# Substitutions in a minibinder against fuculose 1-phosphate aldolase FucA

The starting design is an 80-residue minibinder that lays two helices against fuculose 1-phosphate aldolase FucA from Methanobacteriales, at a site formed largely by loops. All structures and effects described here come from structure prediction, and no binding has been measured.

Target sequence: MEKEIVKSVVEMSAYVFERGLVSGKAGNVSARFKTDHGDIVAITPTLKSLADLEDKDIILVDSEGNNLTKGKPSSELGMHLAIYREKPDVYGIVHTHSPYATGFAFSNKRIKRLEGFGQIKSEYIKDIDYYKPGSEELAKNAAEALKEEDVIVLRNHGVIATGSTVKEAATLVEFVEESAKTQFVTLVLNSLDEK

Starting design: GDEGFNPAQRRIRRKLVRIFRASYYVAKGFGDEDPERSLREIAAQFVETMIENGASAEEARRIVGSALAEVLAEVRRRAQ

Modelled complex:
Amino acid sequence: MEKEIVKSVVEMSAYVFERGLVSGKAGNVSARFKTDHGDIVAITPTLKSLADLEDKDIILVDSEGNNLTKGKPSSELGMHLAIYREKPDVYGIVHTHSPYATGFAFSNKRIKRLEGFGQIKSEYIKDIDYYKPGSEELAKNAAEALKEEDVIVLRNHGVIATGSTVKEAATLVEFVEESAKTQFVTLVLNSLDEK
Amino acid sequence: GDEGFNPAQRRIRRKLVRIFRASYYVAKGFGDEDPERSLREIAAQFVETMIENGASAEEARRIVGSALAEVLAEVRRRAQ
């Protein structure tokens, strides 16, 4: 169970990189699992490309963020932990800087929820104001926003999605990116008809 | 024990005992052939982190060494 969770973090990290949802050393992926000694979060390391990870590169932390393994976790660990504390049904988190969704995050436009996105709760994917990456402010506000959401836009930053598995979270960030791409093309084509 | 530590040092020491215990059993559960050696490496990492955060090398080594010794004694007793 625990080894399979670590393997899934590695596999989904490679997947999101291969799908163009992150580039360089950007992005972070985590999963949570229970042990006799409490909840453990398996998270990607800092300063390594998601394309190049092996199981031994994954950092295991306790629920308070204490590192149980060698190496250093993602600088965004605090945001992942805050979300896990607020959402007991979440066991996977994926944070990306995918081009189209991030383009919306830097613009004055929001991403509409399209059919096939699961249960539609509102017209737009929820977003939150900019907070410095790695900050307690970002962690607190992202966790609060995700209480009733499975994915949010981080203005001027990127996207973060949650799931009952890391695969569900990865699938969700991919769906958001494809929706953003579709909406961007639509906006551009419609603008060509204006005078 | 807690002997020779002030209250703040005792809190840190007790926290490290919990962390090192968890680290040991995580390593063992993942099939580590030498989880005691792995724990010593984790302890060394904590000494470095404490020094980076302003502790003296002597204080860091004393607190970490005390917590490590307790966990090692504990895990060795349970193996008998």
């Amino acid at each position: 169970m625990e080894k399979e969770i670590v393997k899934s973090v590695v596999e989904m990290s490679a997947y999101v990189f291969e799908r163009g949802l992150v580039s360089g050393k950007a992005g972070n992926v985590s999963a949570r699992f229970k042990t006799d000694h409490g909840d453990i979060v398996a998270i990607t390391p800092t300063l390594k490309s998601l394309a190049d990870l092996e199981d031994k590169d994954i950092i295991l932390v306790d629920s308070e963020g204490n590192n149980l393994t060698k190496g250093k976790p993602s600088s965004e660990l605090g945001m992942h932990l805050a979300i896990y504390r607020e959402k007991p049904d979440v066991y996977g988190i994926v944070h990306t800087h995918s081009p189209y969704a991030t383009g919306f995050a830097f613009s004055n436009k929001r991403i509409k929820r399209l059919e096939g996105f699961g249960q539609i709760k509102s017209e737009y994917i929820k977003d939150i104001d900019y907070y410095k990456p790695g900050s307690e402010e970002l962690a607190k506000n992202a966790a609060e926003a995700l209480k009733e959401e499975d994915v949010i836009v981080l203005r001027n930053h990127g996207v973060i999605a949650t799931g009952s598995t890391v695969k569900e979270a990865a699938t969700l960030v991919e769906f958001v990116e494809e929706s953003a791409k579709t909406q961007f093309v639509t906006l551009v084509l419609n603008s060509l008809d204006e005078k | 024990g807690d002997e020779g530590f002030n209250p703040a040092q005792r809190r840190i020491r007790r926290k490290l005992v919990r962390i090192f215990r968890a680290s040991y059993y995580v390593a063992k559960g993942f099939g580590d052939e030498d989880p005691e050696r792995s724990l010593r490496e984790i302890a060394a990492q904590f000494v470095e982190t404490m020094i980076e955060n302003g502790a003296s090398a002597e204080e860091a080594r004393r607190i970490v060494g005390s917590a490590l010794a307790e966990v090692l004694a504990e895990v060795r007793r349970r193996a008998q």

On binder helix 1, Ile19 rests on target Asn66, while Ala22 and Ser23 meet target Leu68, the serine also hydrogen bonding to its backbone. Further along, Tyr25 lies against target His37, Val26 against target Leu60, and Phe30 against target Lys3 and Val6. On helix 2, Glu41 forms a salt bridge with target Lys70, Ile42 contacts target Thr69 and Lys70, and Gln45 hydrogen bonds to the Thr69 backbone.

Each variant makes one substitution in the parent sequence, meaning the best binder design up to that point, and is compared with it.

## Along the target's Asn66 to Leu68 loop

Changing phenylalanine 46 to histidine, on helix 2, raises predicted affinity sharply. The phenylalanine only grazes target Asn67, whereas the histidine hydrogen bonds to that residue's backbone. A polar side chain probably suits this exposed stretch of backbone better than a bulky hydrophobic ring. His46 enters the parent sequence.

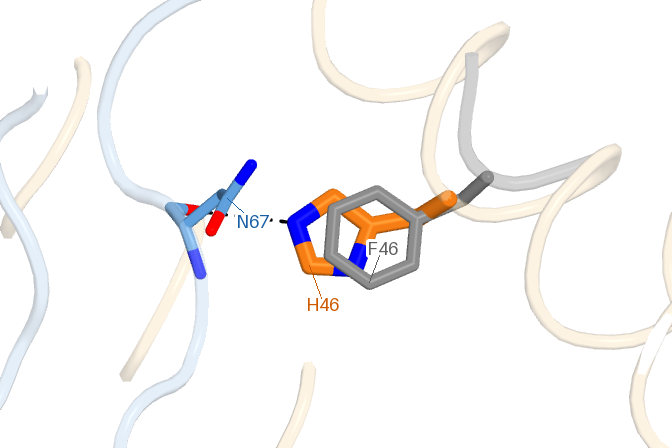
Phenylalanine 46 to histidine beside target Asn67, with the old side chain in gray, the new one in orange and the target in blue. In every panel, a dashed line is a polar contact in that particular model; a bond that most other predictions lack is treated as absent in the text.

With histidine 46 to asparagine, predicted affinity is about unchanged, and histidine stays. The asparagine makes no stable target contact, and binder Arg21 and Tyr25 leave target His37. However, binder Lys15 gains a hydrogen bond to target Asn66, and Gln45 gains one to the target's Thr69 backbone. These changes may offset each other, so the bond to Asn67 does not appear indispensable.

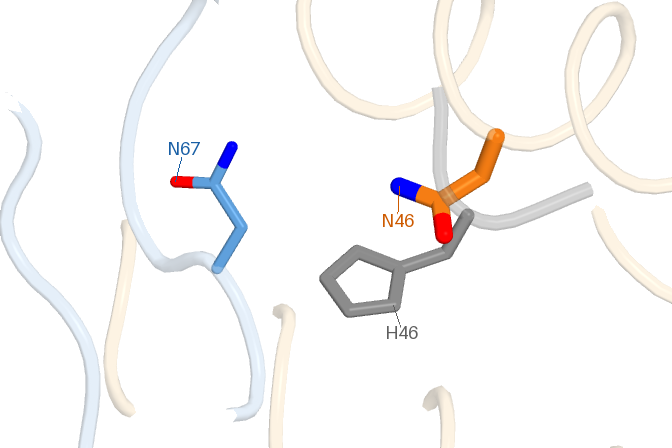
Histidine 46 to asparagine, with target Asn67.

The isoleucine 19 to serine variant is predicted to bind worse and is set aside. Both side chains reach from helix 1 to target Asn66, so the contacts alone do not explain the loss. The larger, nonpolar isoleucine may cover the loop more effectively.

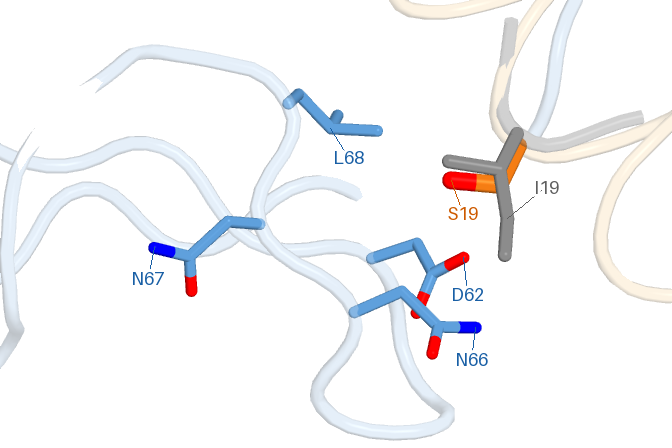
Isoleucine 19 to serine, with target Asp62, Asn66, Asn67 and Leu68.

Substituting serine 23 to glutamate makes predicted affinity fall steeply. The serine sits against target Leu68 and bonds to its backbone, but with glutamate the binder cannot be placed reliably. There are no new contacts to interpret, though a long, charged side chain plausibly fits poorly so close to the loop. Serine is retained.

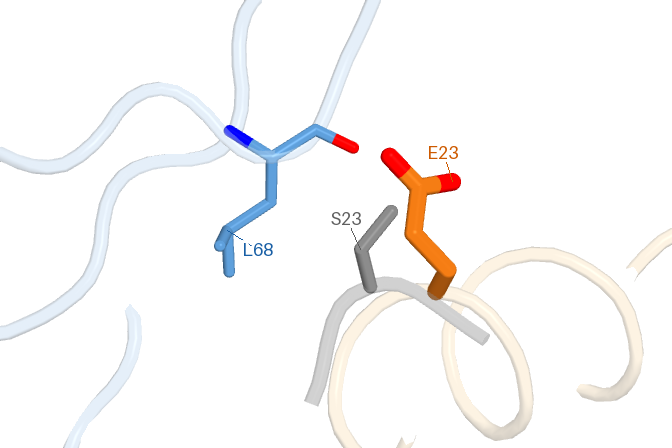
Serine 23 to glutamate, with target Leu68.

## Helix 1 at target His37 and the N-terminal helix

For arginine 21 to aspartate, predicted affinity increases. The arginine simply leans on target His37, while the aspartate hydrogen bonds to it, a natural pairing of a carboxylate with an imidazole NH. Binder Tyr25 also gains contact with target Thr35, and binder Lys15 and Gln45 bond to target Asn66 and the Thr69 backbone, respectively. The benefit may therefore be spread across the interface. Asp21 is carried forward.

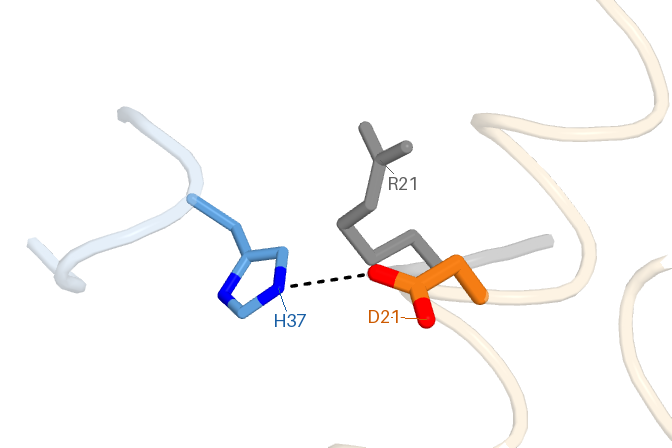
Arginine 21 to aspartate, with target His37.

The phenylalanine 30 to leucine variant is predicted to bind better and becomes the parent sequence. The ring touches target Glu2, Lys3, Val6 and Leu60, whereas leucine reaches only Glu2 and Lys3. Reduced contact does not itself explain a gain, but the smaller side chain may settle more easily against the target helix.

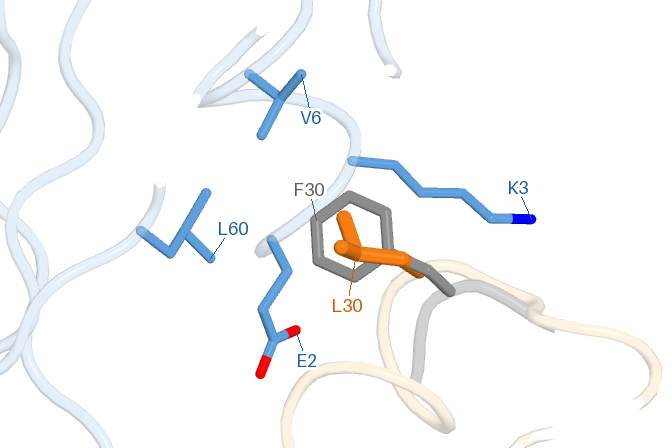
Phenylalanine 30 to leucine, with target Glu2, Lys3, Val6 and Leu60.

## Helix 1 over target Leu60, Asn66 and Leu68

Isoleucine 19 to glutamate brings a large decrease in predicted affinity and is not kept. Contact with target Asn66 persists, but binder His46 loses its bond to the target's Asn67 backbone. As with serine, a polar group replaces hydrophobic bulk, and a negative charge near target Asp62 may add to the penalty.

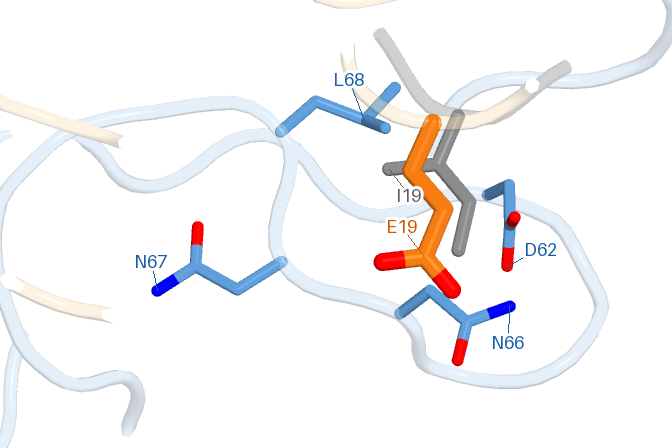
Isoleucine 19 to glutamate, with target Asp62, Asn66, Asn67 and Leu68.

Predicted affinity holds roughly steady with valine 26 to isoleucine. The longer side chain keeps target Leu60 and also reaches target Ile40. This hydrophobic patch on the strands seems to accommodate the extra carbon without rewarding it, and valine remains.

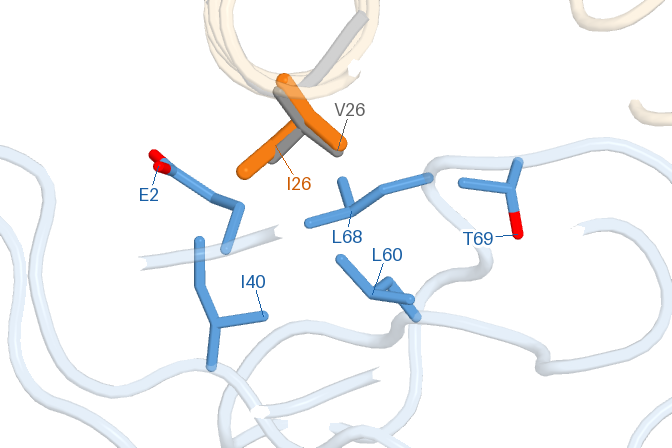
Valine 26 to isoleucine, with target residues including Ile40, Leu60 and Leu68.

With serine 23 to leucine, the design is predicted to bind far worse, and the parent sequence stands. No dependable binding arrangement emerges. Leucine lacks the hydroxyl that serine can offer the backbone of target Leu68, and its bulk may crowd the loop even without a charge.

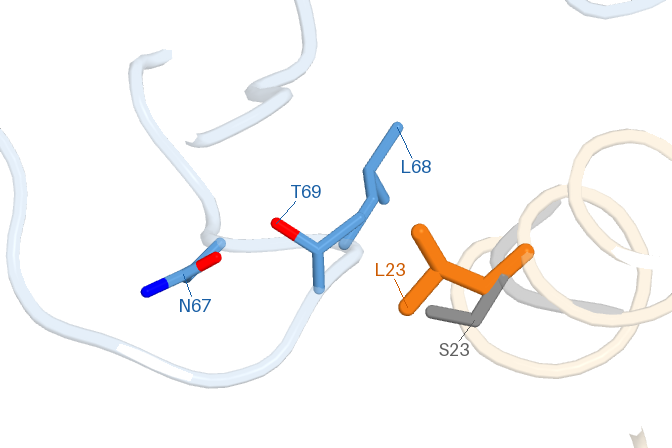
Serine 23 to leucine, overlaid on the parent's pose, with target Asn67, Leu68 and Thr69.

Changing serine 23 to asparagine lowers predicted affinity greatly, so serine stays. Asparagine still bonds to the backbone of target Leu68 but no longer nestles against that residue, and binder His46 loses its bond to target Asn67. Hydrogen bonding alone appears insufficient here, and the small size of serine may be what lets both helices approach the loop.

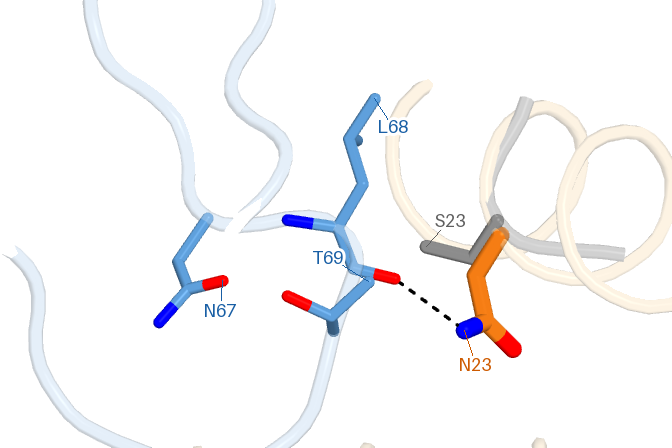
Serine 23 to asparagine, with target Asn67, Leu68 and Thr69.

## The flanks at target Gly71 and Glu2

Glutamine 45 to glutamate leaves predicted affinity much the same and is not adopted. This helix 2 position keeps its contact with target Lys70 and its bond to the target's Gly71 backbone, but loses the bond to Thr69. Glutamate lacks the amide's hydrogen bond donor, for which attraction to the nearby lysine may compensate.

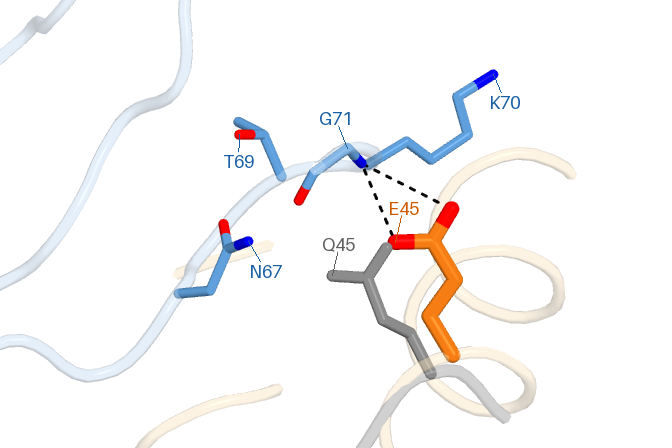
Glutamine 45 to glutamate, with target Asn67, Thr69, Lys70 and Gly71.

The glycine 29 to alanine variant is predicted to bind about as well as the parent sequence. Glycine, late in helix 1, only brushes target Glu2 and Lys3. Alanine rests on Glu2, and binder Tyr25 gains a hydrogen bond to the same residue, but these additions bring no clear advantage and glycine is kept.

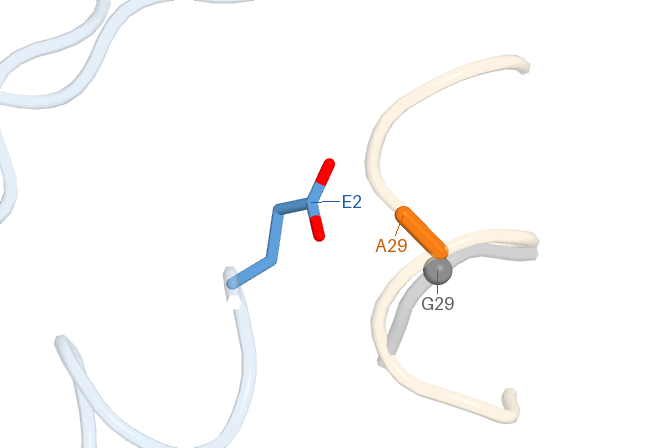
Glycine 29 to alanine, with target Glu2.

For glycine 29 to leucine, predicted affinity hardly moves, and glycine again remains. Leucine, like alanine, lies against target Glu2. Tolerance of such different sizes suggests an open edge of the interface.

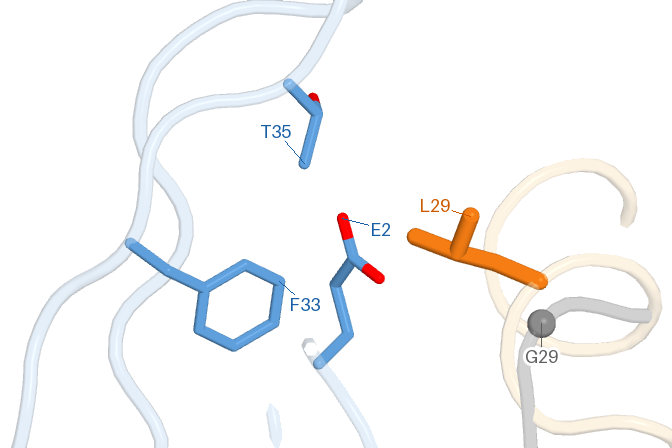
Glycine 29 to leucine, with target Glu2, Phe33 and Thr35.

## Both helices at target Leu68 and Thr69

With serine 23 to lysine, predicted affinity falls sharply, and the substitution is dropped. Where serine bonds to the backbone of target Leu68, the lysine variant has no well-defined position on the target. Acidic, basic, hydrophobic and neutral polar replacements all fare poorly, which points to their greater size as the likely cause.

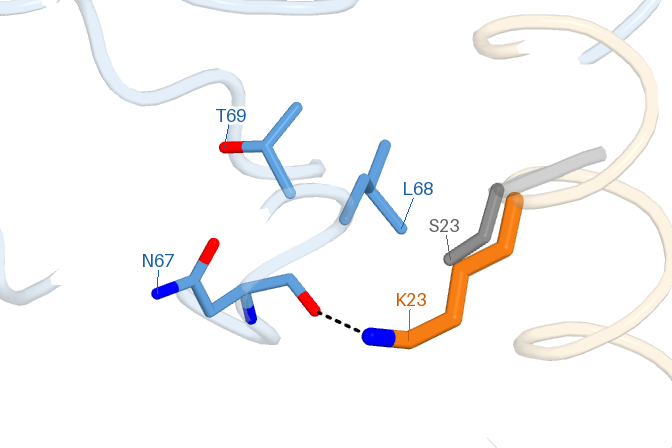
Serine 23 to lysine, with target Asn67, Leu68 and Thr69.

Isoleucine 42 to leucine has no appreciable effect on predicted affinity. From helix 2, both isomers contact target Leu68 and Thr69, and leucine extends to Asn67 as well. The wider reach offers no evident benefit, so the parent sequence is unchanged.

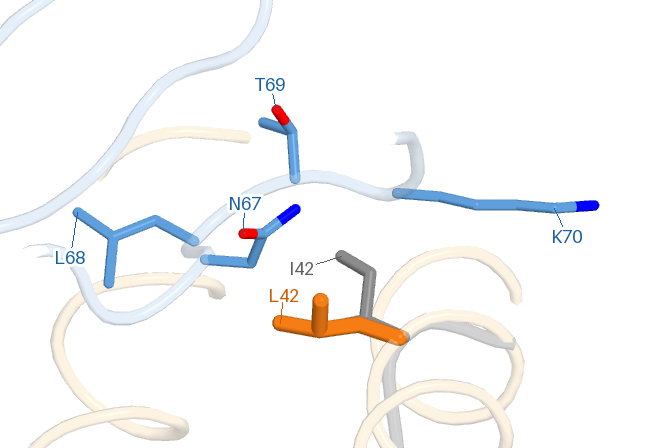
Isoleucine 42 to leucine, with target Asn67, Leu68, Thr69 and Lys70.

With isoleucine 42 to valine, predicted affinity rises, and valine is kept. It preserves the contacts with target Leu68 and Thr69, while binder Leu30 loses touch with target Lys3. The contacts do not account for the gain, although a shorter side chain may let helix 2 sit more comfortably on the loop.

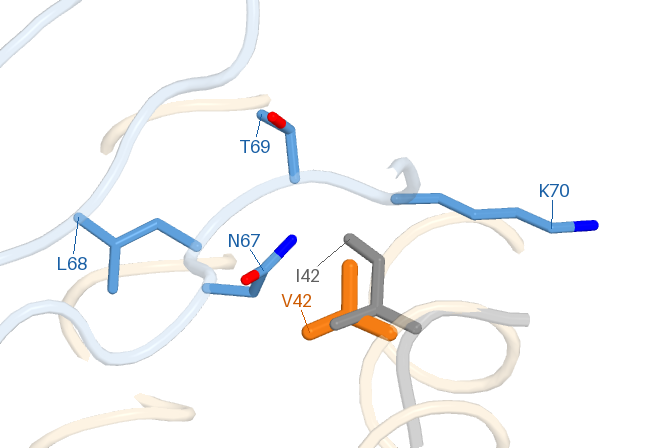
Isoleucine 42 to valine, with target Asn67, Leu68, Thr69 and Lys70.

## The interface as a whole

The best design combines phenylalanine 46 to histidine, arginine 21 to aspartate, phenylalanine 30 to leucine and isoleucine 42 to valine. It is predicted to bind far better than the starting design, and its interface is modelled with confidence.

Final design: GDEGFNPAQRRIRRKLVRIFDASYYVAKGLGDEDPERSLREVAAQHVETMIENGASAEEARRIVGSALAEVLAEVRRRAQ

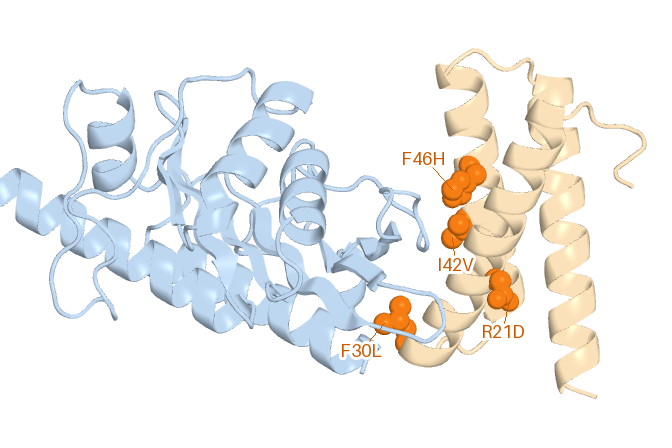
The final complex, with the target in pale blue, the binder in pale orange and the side chains that differ from the start as orange spheres.

The predictions favor a binder that fits closely along the target loop from Asn66 to Gly71 and hydrogen bonds to its backbone. On the binder, that means a small serine at 23 facing target Leu68, a hydrophobic isoleucine at 19 over target Asn66, and a compact valine at 42 against target Leu68 and Thr69. At 46, a polar histidine or asparagine is preferred to phenylalanine. Away from the loop, aspartate is favored over arginine at 21, beside target His37, and leucine over phenylalanine at 30, beside target Glu2.

Binder positions 26, 29 and 45 tolerate the substitutions tried, and added contact at 26 or 29 does not raise predicted affinity. The changes the predictions most disfavor are a polar residue at 19, especially an acidic one, and a side chain larger than serine at 23.